Tuning a nanobody against a cytidylate kinase-like protein

The target is a cytidylate kinase-like family protein from Eubacteriales: MGTHVITIAREYGSGGRRIGMMLARELGYNYYDREIMQLASIDSGISEALFAQADERTKGFSLFRAIRAMNGGEFVPSPPDRDDFISDENLFRYQARVIQTLCDTEDCVIVGRCGDYILRERENVLKLFVHAPMDVRIDVVRDVDGLNASEAERRIRRIDKRRAEYYRCFTGQDWQDARNYDLCLNTGRMSWEQCRDLVRACMRIRFEDFDH

The starting binder is a 126-residue nanobody: EVQLLESGGGLVQAGDSLRLSCAASGRTDEIYIMGWFRQAPGKEREFVAAIFWLIGIAYYADSVKGRFTISRDNAKNTVYLQMNSLKPEDTAIYYCAATDRSVADLEGLLEAMLYWGQGTQVTVSS

Computed backbone of the complex, before any changes:
């Protein structure tokens, strides 16, 4: 049968990353985020290590295969020309092709990286946006990052701005536009566990071959 | 809160192999990265190997690449460190560690660890 993919865009401190991790664990899906994609693009040591893991449930093999396909069978990603004027666009195109290959080859959760836009024409994808009121997000960031309220708000605004700019730069669209997504989740009124459960229900409704 | 319990340490001769295990319990659904660190007498704790829990991608310190393999068993909430071709300089207390935090590079990994095991001694005689 075909694969199923969940993409998650999220406001900082909304719990979107945690909801994605919960879904990946419960569904047995691979989990991809900015840090994983960034390390895979820069550090070829990741690719070599994947062969050392003899695990039937390991999903790192799929990311490794996608990277090799983009590089013509080599382990190391071919970085863009260091003339730099074009390098960010080349990196985005590279990562977009990796994401397309993951969508074709495995069940996964993809957090960030414009995954909703990259996979916008795919039928096997559920696209989420996770948000929460500022005061809720401040409380989360204070606990997680050990910051006072003012510091937490500054970090939230900085990271949200960076995410919005990245999204607009590569998609031409507003990151928070509900029309980009299949489901928008407000974690100010629902627990992360309730949001996880809602996503699973949406998957059952949307995909006839989803059996979780 | 996550609790970590190491096992598998011991005394071996140079060239031998050992397999360390670390079982996680408690709020294990929050684990993003698990790893192994070691501390030799009189030295600072240093990174050995780490694995992204939900995808199985592994990282290694240069000193152990090709000799050590980290792996996981999600069903048992356990991470393993297979240590081959052991050398006297591998002698240390080996600690299992885990975190739910995102980590941008390997240099920040030690400081990002939130949960630690008690450690297991590995001694490699010449």
């Amino acid at each position: 049968m075909g694969t199923h993919v969940i993409t998650i865009a999220r406001e900082y401190g909304s719990g979107g990353r945690r909801i994605g991790m919960m879904l990946a664990r419960e569904l047995g899906y691979n989990y991809y985020d900015r840090e994983i994609m960034q390390l895979a693009s820069i550090d070829s040591g990741i690719s070599e290590a994947l062969f050392a893991q003899a695990d039937e449930r390991t999903k790192g093999f799929s990311l490794f295969r996608a990277i090799r396909a983009m590089n013509g069978g080599e382990f190391v990603p071919s970085p863009p020309d260091r003339d730099d004027f074009i390098s960010d666009e080349n990196l985005f195109r590279y990562q977009a092709r990796v994401i397309q290959t993951l969508c074709d080859t495995e069940d996964c959760v993809i957090v960030g990286r414009c995954g909703d836009y990259i996979l916008r024409e795919r039928e096997n994808v559920l696209k989420l946006f996770v948000h929460a009121p500022m005061d809720v997000r401040i409380d989360v960031v204070r606990d997680v990052d050990g910051l006072n309220a003012s510091e937490a708000e500054r970090r939230i605004r900085r990271i949200d701005k960076r995410r919005a700019e990245y999204y607009r730069c590569f998609t031409g669209q507003d990151w928070q536009d509900a029309r980009n997504y299949d489901l928008c989740l407000n974690t100010g009124r629902m627990s992360w566990e309730q949001c996880r459960d809602l996503v699973r229900a949406c998957m059952r409704i949307r995909f006839e071959d989803f059996d979780h | 809160e996550v609790q970590l319990l190491e096992s598998g340490g011991g005394l071996v001769q140079a060239g031998d192999s050992l397999r360390l295990s670390c079982a996680a319990s408690g709020r294990t659904d929050e684990i993003y990265i698990m790893g192994w660190f070691r501390q030799a007498p009189g030295k600072e704790r240093e990174f050995v190997a780490a694995i992204f829990w939900l995808i199985g991608i592994a990282y290694y310190a240069d000193s152990v690449k090709g000799r050590f393999t980290i792996s996981r068993d999600n069903a048992k909430n356990t991470v393993y460190l297979q240590m081959n071709s052991l050398k006297p300089e591998d002698t240390a207390i080996y600690y299992c560690a885990a975190t739910d935090r995102s980590v941008a590079d390997l240099e920040g990994l030690l400081e990002a660890m939130l949960y630690w095991g008690q450690g297991t001694q590995v001694t490699v005689s010449s």

Numbering runs sequentially along each chain, without an antibody scheme. The target's site combines a short strand (Asn30, Tyr31, Tyr32), the loop residue Asp33, and helices bearing Arg17, Arg18, Met21, Arg25, Glu35, Ile36 and Leu39. Every structure and outcome here is computed, and none is measured. Each variant is built on and compared with the baseline, the best design so far.

1. Problem: The binder's Ile55, in CDR2, rests on target Asn30, Tyr32 and Gly60, with a backbone hydrogen bond to Gly60. What does I55V do? Solution: Predicted affinity is much higher, and this variant becomes the baseline. Val55 keeps Asn30 and Tyr32 but trades Gly60 for Ile36. The pose shifts, and binder Leu54 gains a backbone hydrogen bond with target Tyr31. The shorter side chain probably lets CDR2 settle against the strand.

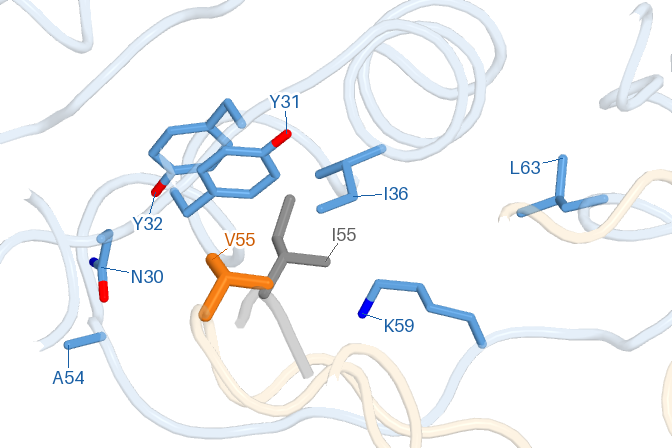
I55V near target Asn30, Tyr32 and Ile36, with the old side chain gray, the new one orange and target residues blue. Throughout, dashed lines are the polar contacts of just the one model drawn; the text goes by what most predictions agree on, which may be fewer bonds.

2. Problem: Binder Val55 now sits against target Asn30, Tyr32 and Ile36. How does V55L fare? Solution: Predicted affinity is far lower, and no reliable pose emerges. Leucine is also hydrophobic, but it is longer and branches farther out, so shape likely matters here.

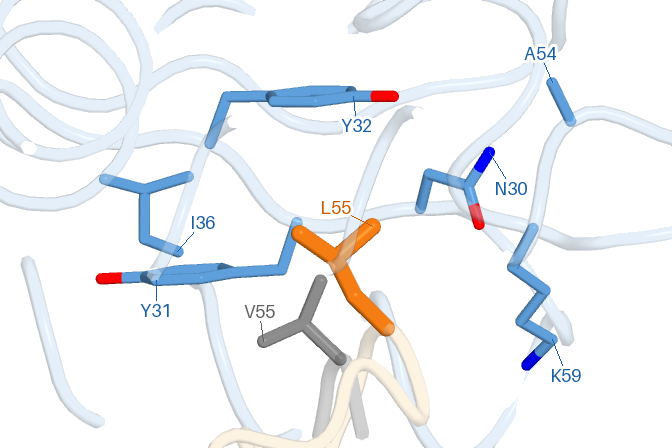
V55L beside target Asn30, Tyr32 and Ile36.

3. Problem: The binder's Tyr32, in CDR1, contacts target Met21, Tyr31 and Asp33, hydrogen bonding to the last. Binder Tyr59 in CDR2 lies on target Leu39, while Leu109 in CDR3 has no consistent partner. What about Y32Q/Y59N/L109G? Solution: The variant has much lower predicted affinity and no trustworthy pose. Losing two aromatic contacts is a plausible cause, though the three mutations cannot be separated.

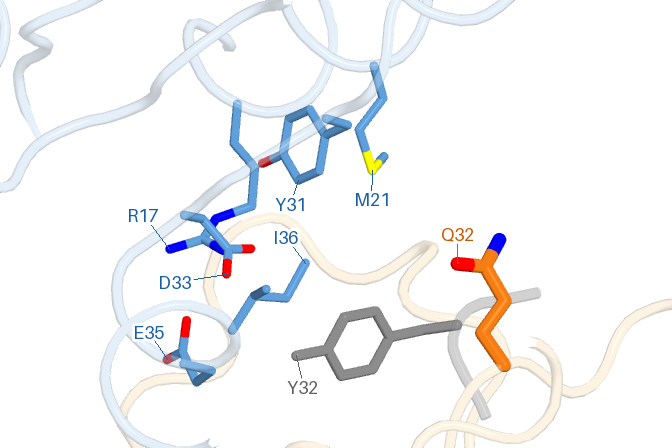
Y32Q with target Met21, Tyr31 and Asp33.

4. Problem: Y32F/S102Y removes the binder hydroxyl available to target Asp33 and enlarges CDR3's Ser102, which touches target Glu35. What follows? Solution: Predicted affinity is far lower, and the placement is uncertain. Phenylalanine keeps the ring but cannot supply that hydrogen bond, while a tyrosine at 102 may crowd the helix. Either could be responsible.

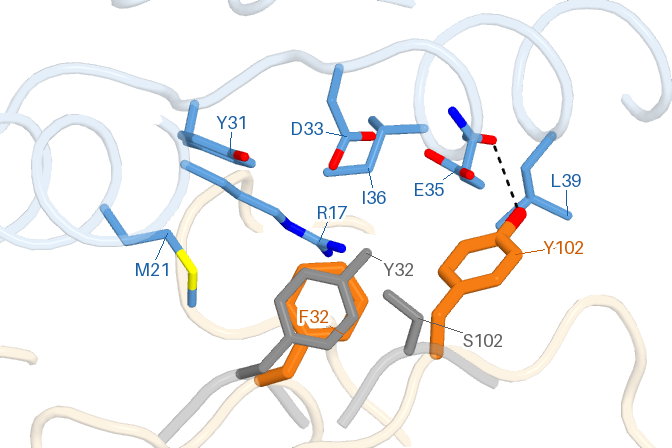
Y32F/S102Y around target Arg17, Asp33 and Glu35.

5. Problem: Y32V/R101K changes the same binder tyrosine along with CDR3's Arg101, which grazes target Arg17. What is the effect? Solution: Much lower predicted affinity results, without a dependable pose. Lysine preserves the charge, so suspicion falls on valine, which lacks tyrosine's reach and hydroxyl.

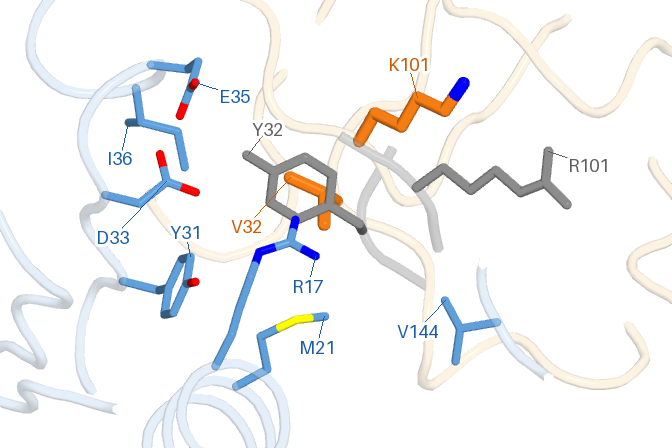
Y32V/R101K near target Arg17, Met21 and Asp33.

6. Problem: Binder Tyr59 leans on target Leu39, and Asp105 in CDR3 makes no lasting contact. How does Y59L/D105N compare? Solution: Predicted affinity is higher, and both mutations join the baseline. In a shifted pose, Leu59 meets Leu39 and Asp43, while Asn105 brushes Leu39. Leucine may fit this helix better, or shedding a negative charge may help near its acidic residues.

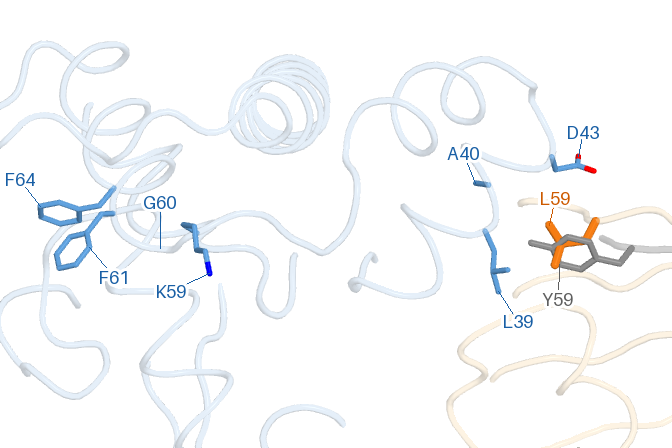
Y59L beside target Leu39, Ala40 and Asp43.

7. Problem: Binder Glu30 in CDR1, initially salt-bridged to target Arg18, now only skims Arg18 and Met21. Binder Gly56 in CDR2 has no regular contact, and Leu106 in CDR3 grazes target Leu39. What does E30L/G56R/L106V bring? Solution: This variant has higher predicted affinity and becomes the baseline. Leu30 lightly touches Arg18, Arg56 finds no stable partner, and Val106 still grazes Leu39. These contacts do not explain the gain.

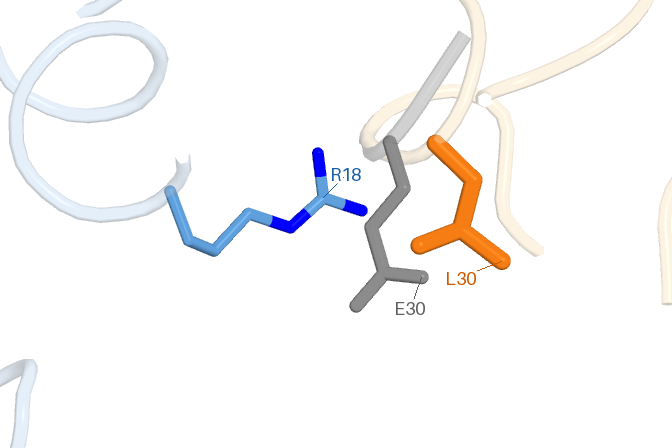
E30L next to target Arg18.

8. Problem: Binder Leu54 nestles against target Met21, Arg25 and Tyr31 and shares a backbone hydrogen bond with Tyr31. Binder Asn105 just reaches target Leu39. What happens with L54F/N105L? Solution: Predicted affinity is much lower. Phe54 adds Ala24 to its neighbors, but the backbone bond disappears, binder Val55 leaves Asn30, and Leu105 has no steady contact. The ring may push CDR2 off the strand, although N105L could also contribute.

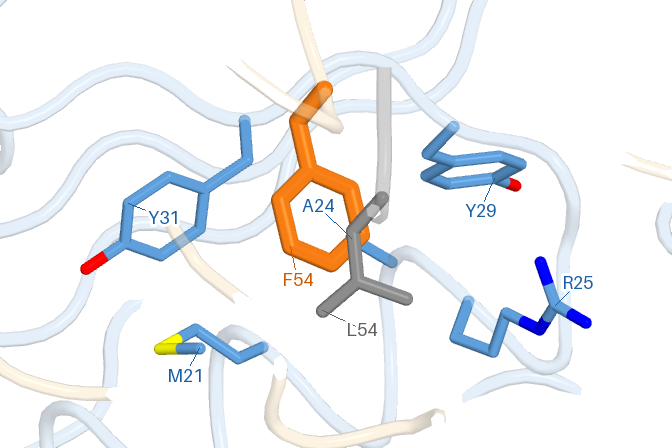
L54F among target Met21, Ala24, Arg25 and Tyr31.

9. Problem: Binder Tyr32 currently spans target Met21, Tyr31, Asp33 and Ile36, while binder Leu59 covers Leu39 and Asp43. How does Y32N/L59N do? Solution: The pair leaves predicted affinity far lower. Asn32 only brushes Arg17 and Met21, and Asn59 hardly reaches Leu39 and Asp43. Binder Ala104 picks up Glu35, but Ser102 loses a hydrogen bond to Arg17. The small polar side chains appear to leave both patches underfilled.

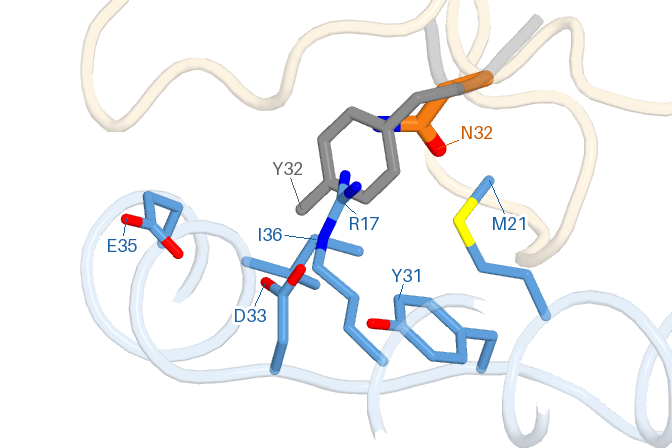
Y32N with target Arg17, Met21, Tyr31 and Asp33.

10. Problem: Binder Asn105 makes only glancing contact with target Leu39. What does N105K change? Solution: Predicted affinity is far lower, with no credible pose. So light a contact cannot explain this, but lysine's length or charge might disturb CDR3.

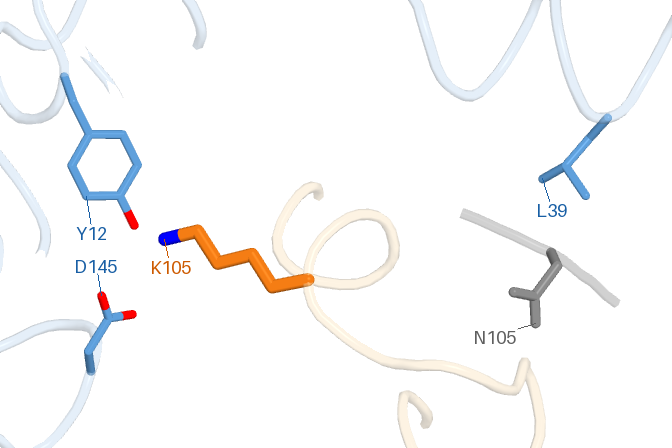
N105K, laid onto the earlier pose, near target Tyr12, Leu39 and Asp145.

11. Problem: In CDR2, binder Leu54 pairs with the target strand, Ile57 rests on target Ala40, and Leu59 meets Leu39 and Asp43. What comes of L54P/I57F/L59Y? Solution: Here predicted affinity is much lower, and the pose is unresolved. Proline restricts the backbone and lacks an amide hydrogen, which could spoil strand pairing. The two added rings may also be too bulky.

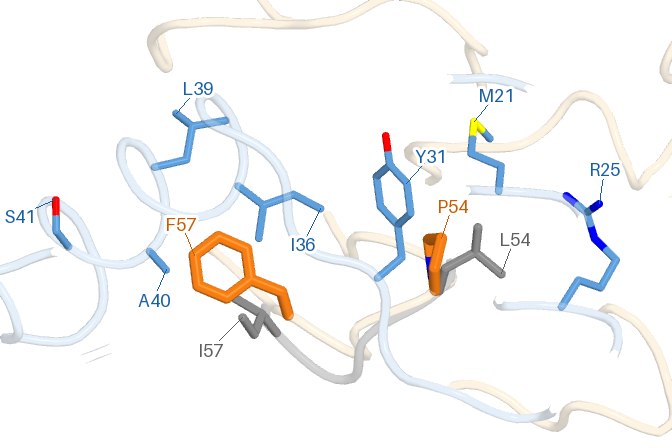
L54P/I57F, laid onto the earlier pose, near target Met21, Tyr31 and Ala40.

12. Problem: Binder Arg101 sits at the fringe of target Arg17. How does R101F perform? Solution: Predicted affinity is lower. Phe101 only skims Arg17 and Val144, so it probably replaces a well-hydrated charge with a largely exposed hydrophobic ring.

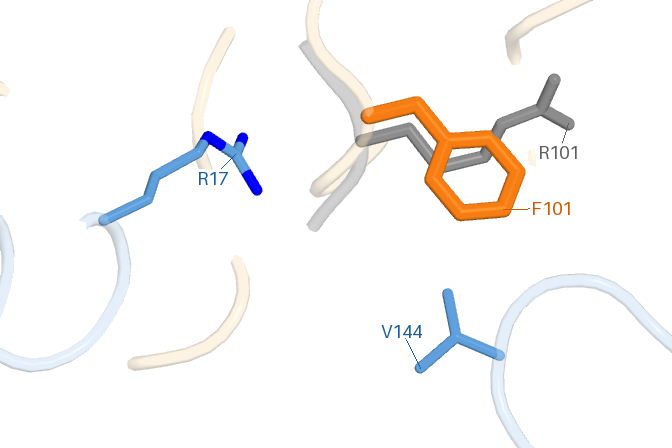
R101F near target Arg17 and Val144.

13. Problem: Binder Leu59 contacts target Leu39 and Asp43, and Val106 lightly meets Leu39. What if L59Y/V106L restores both original residues? Solution: The reversion has lower predicted affinity. Tyr59 keeps both contacts and adds hydrogen bonds to the backbone of Leu39 and Ala40, while Leu106 still grazes Leu39. The contacts leave the loss unexplained, and extra hydrogen bonds evidently do not guarantee a gain.

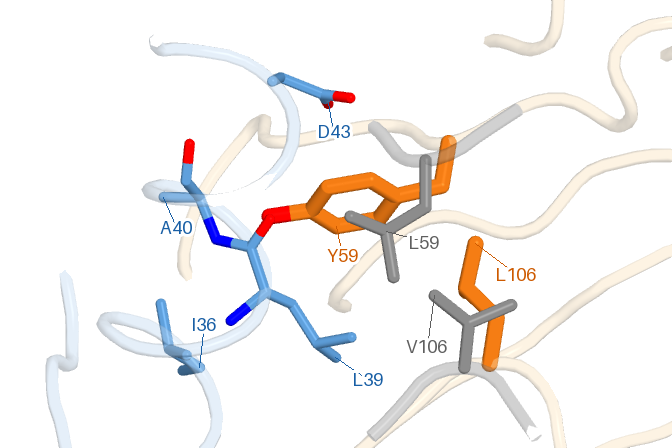
L59Y/V106L beside target Leu39, Ala40 and Asp43.

14. Problem: Binder Val55 fits against target Asn30, Tyr32 and Ile36, and binder Leu59 against Leu39 and Asp43. Where does V55F/L59H lead? Solution: It leads to far lower predicted affinity and no convincing pose. Crowding at 55 would agree with the isoleucine and leucine results, though histidine may share the blame.

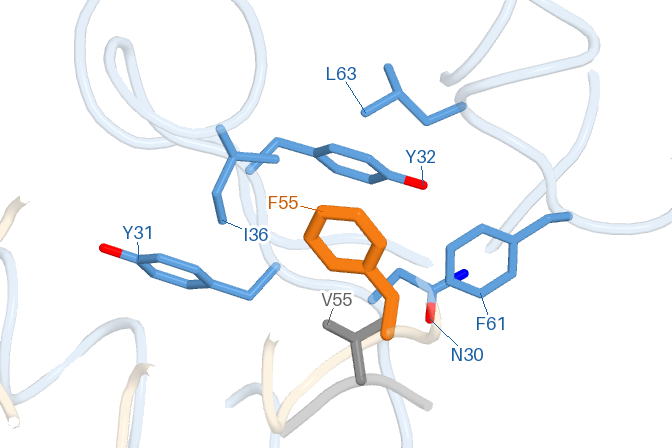
V55F with target Asn30, Tyr32 and Ile36.

15. Problem: Binder Leu30 grazes target Arg18, while Leu54 lies against Met21, Arg25 and Tyr31. What about L30Y/L54I? Solution: Predicted affinity is much lower, and the binder cannot be placed reliably. Isoleucine branches next to the backbone, which may upset the fit at 54, but Tyr30's role is unknown.

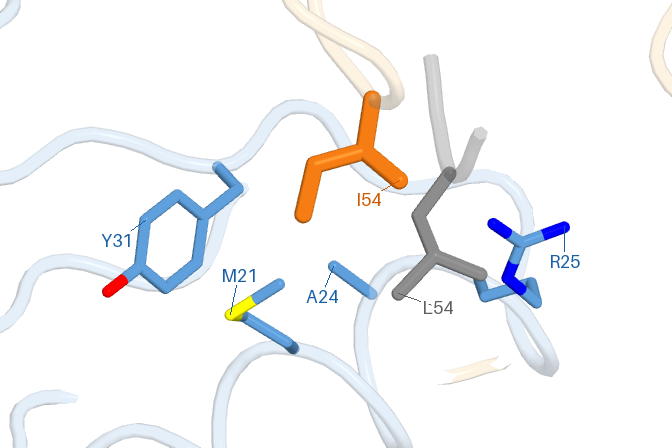
L54I among target Met21, Arg25 and Tyr31.

16. Problem: The binder's Phe52, in CDR2, lies across target Ile36 and Leu39. What does adding a hydroxyl with F52Y do? Solution: Predicted affinity is lower. Tyr52 retains both contacts and also touches Glu35, forming a hydrogen bond with it. That bond may not repay the cost of stripping water from the two polar groups.

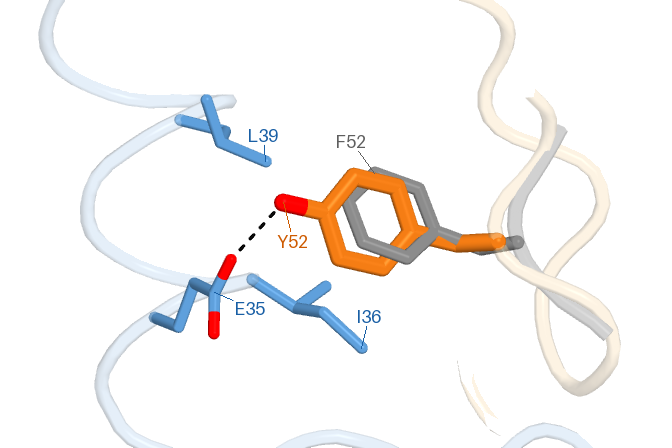
F52Y near target Glu35, Ile36 and Leu39, with the old binder laid onto the new pose.

17. Problem: Binder Phe52 covers target Ile36 and Leu39, and Leu54 engages Met21, Arg25 and Tyr31. How does F52W/L54P fare? Solution: Far lower predicted affinity follows. Trp52 keeps only Leu39, Pro54 keeps only Tyr31 without the backbone bond, and binder Val55 loses Asn30. In the shifted pose, binder Thr28 hydrogen bonds to Arg25 and Leu30 settles on Arg18, but binder Asp29 approaches the like-charged target Glu193. The pair seems to unseat CDR2.

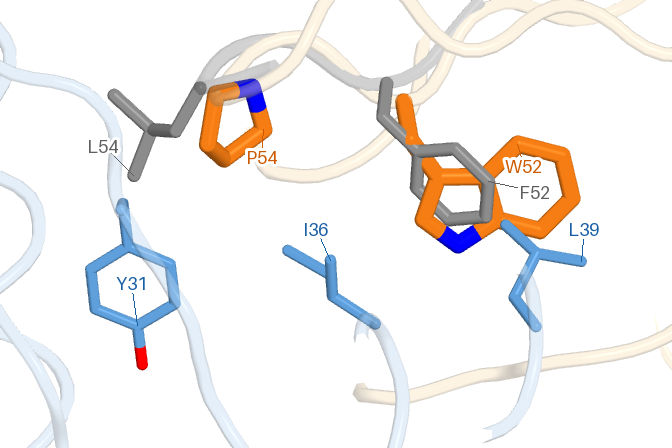
F52W/L54P near target Tyr31, Ile36 and Leu39, with the old binder laid onto the new pose.

The best design is variant 7, carrying E30L/I55V/G56R/Y59L/D105N/L106V. Its predicted affinity is much higher than the starting nanobody's, and its interface is modelled with confidence.

Final sequence: EVQLLESGGGLVQAGDSLRLSCAASGRTDLIYIMGWFRQAPGKEREFVAAIFWLVRIALYADSVKGRFTISRDNAKNTVYLQMNSLKPEDTAIYYCAATDRSVANVEGLLEAMLYWGQGTQVTVSS

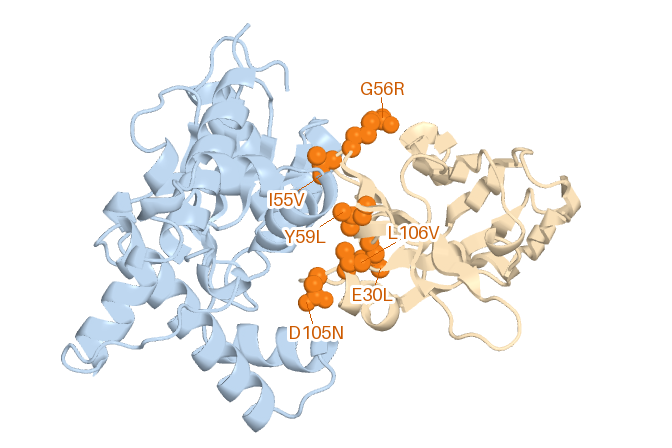
The final complex, with the target pale blue, the binder pale orange and side chains that differ from the start as orange spheres.

For this target, the predictions favor a closely fitted, hydrophobic CDR2. Binder Val55 is the clearest choice, small enough to suit target Asn30, Tyr32 and Ile36. Beside it, Leu54 covers Met21 and Arg25 while its backbone pairs with Tyr31. Binder Phe52, Ile57 and Leu59 line the target helix from Ile36 to Asp43.

They also favor a few polar anchors. Binder Tyr32 offers a ring for Met21, Tyr31 and Ile36 and a hydrogen bond for Asp33. Every variant replacing it has much lower predicted affinity, though each carries other mutations too. In CDR3, Ser102 and the backbone of Asp100 hold target Arg17.

The predictions argue against larger side chains at binder position 55, tyrosine at 52, phenylalanine at 101 and lysine at 105. Replacing Leu54 or putting small polar residues at 59 also looks risky, on evidence from combined mutations. Throughout, a fit that preserves the strand pairing appears to matter more than added bulk or an extra side-chain hydrogen bond.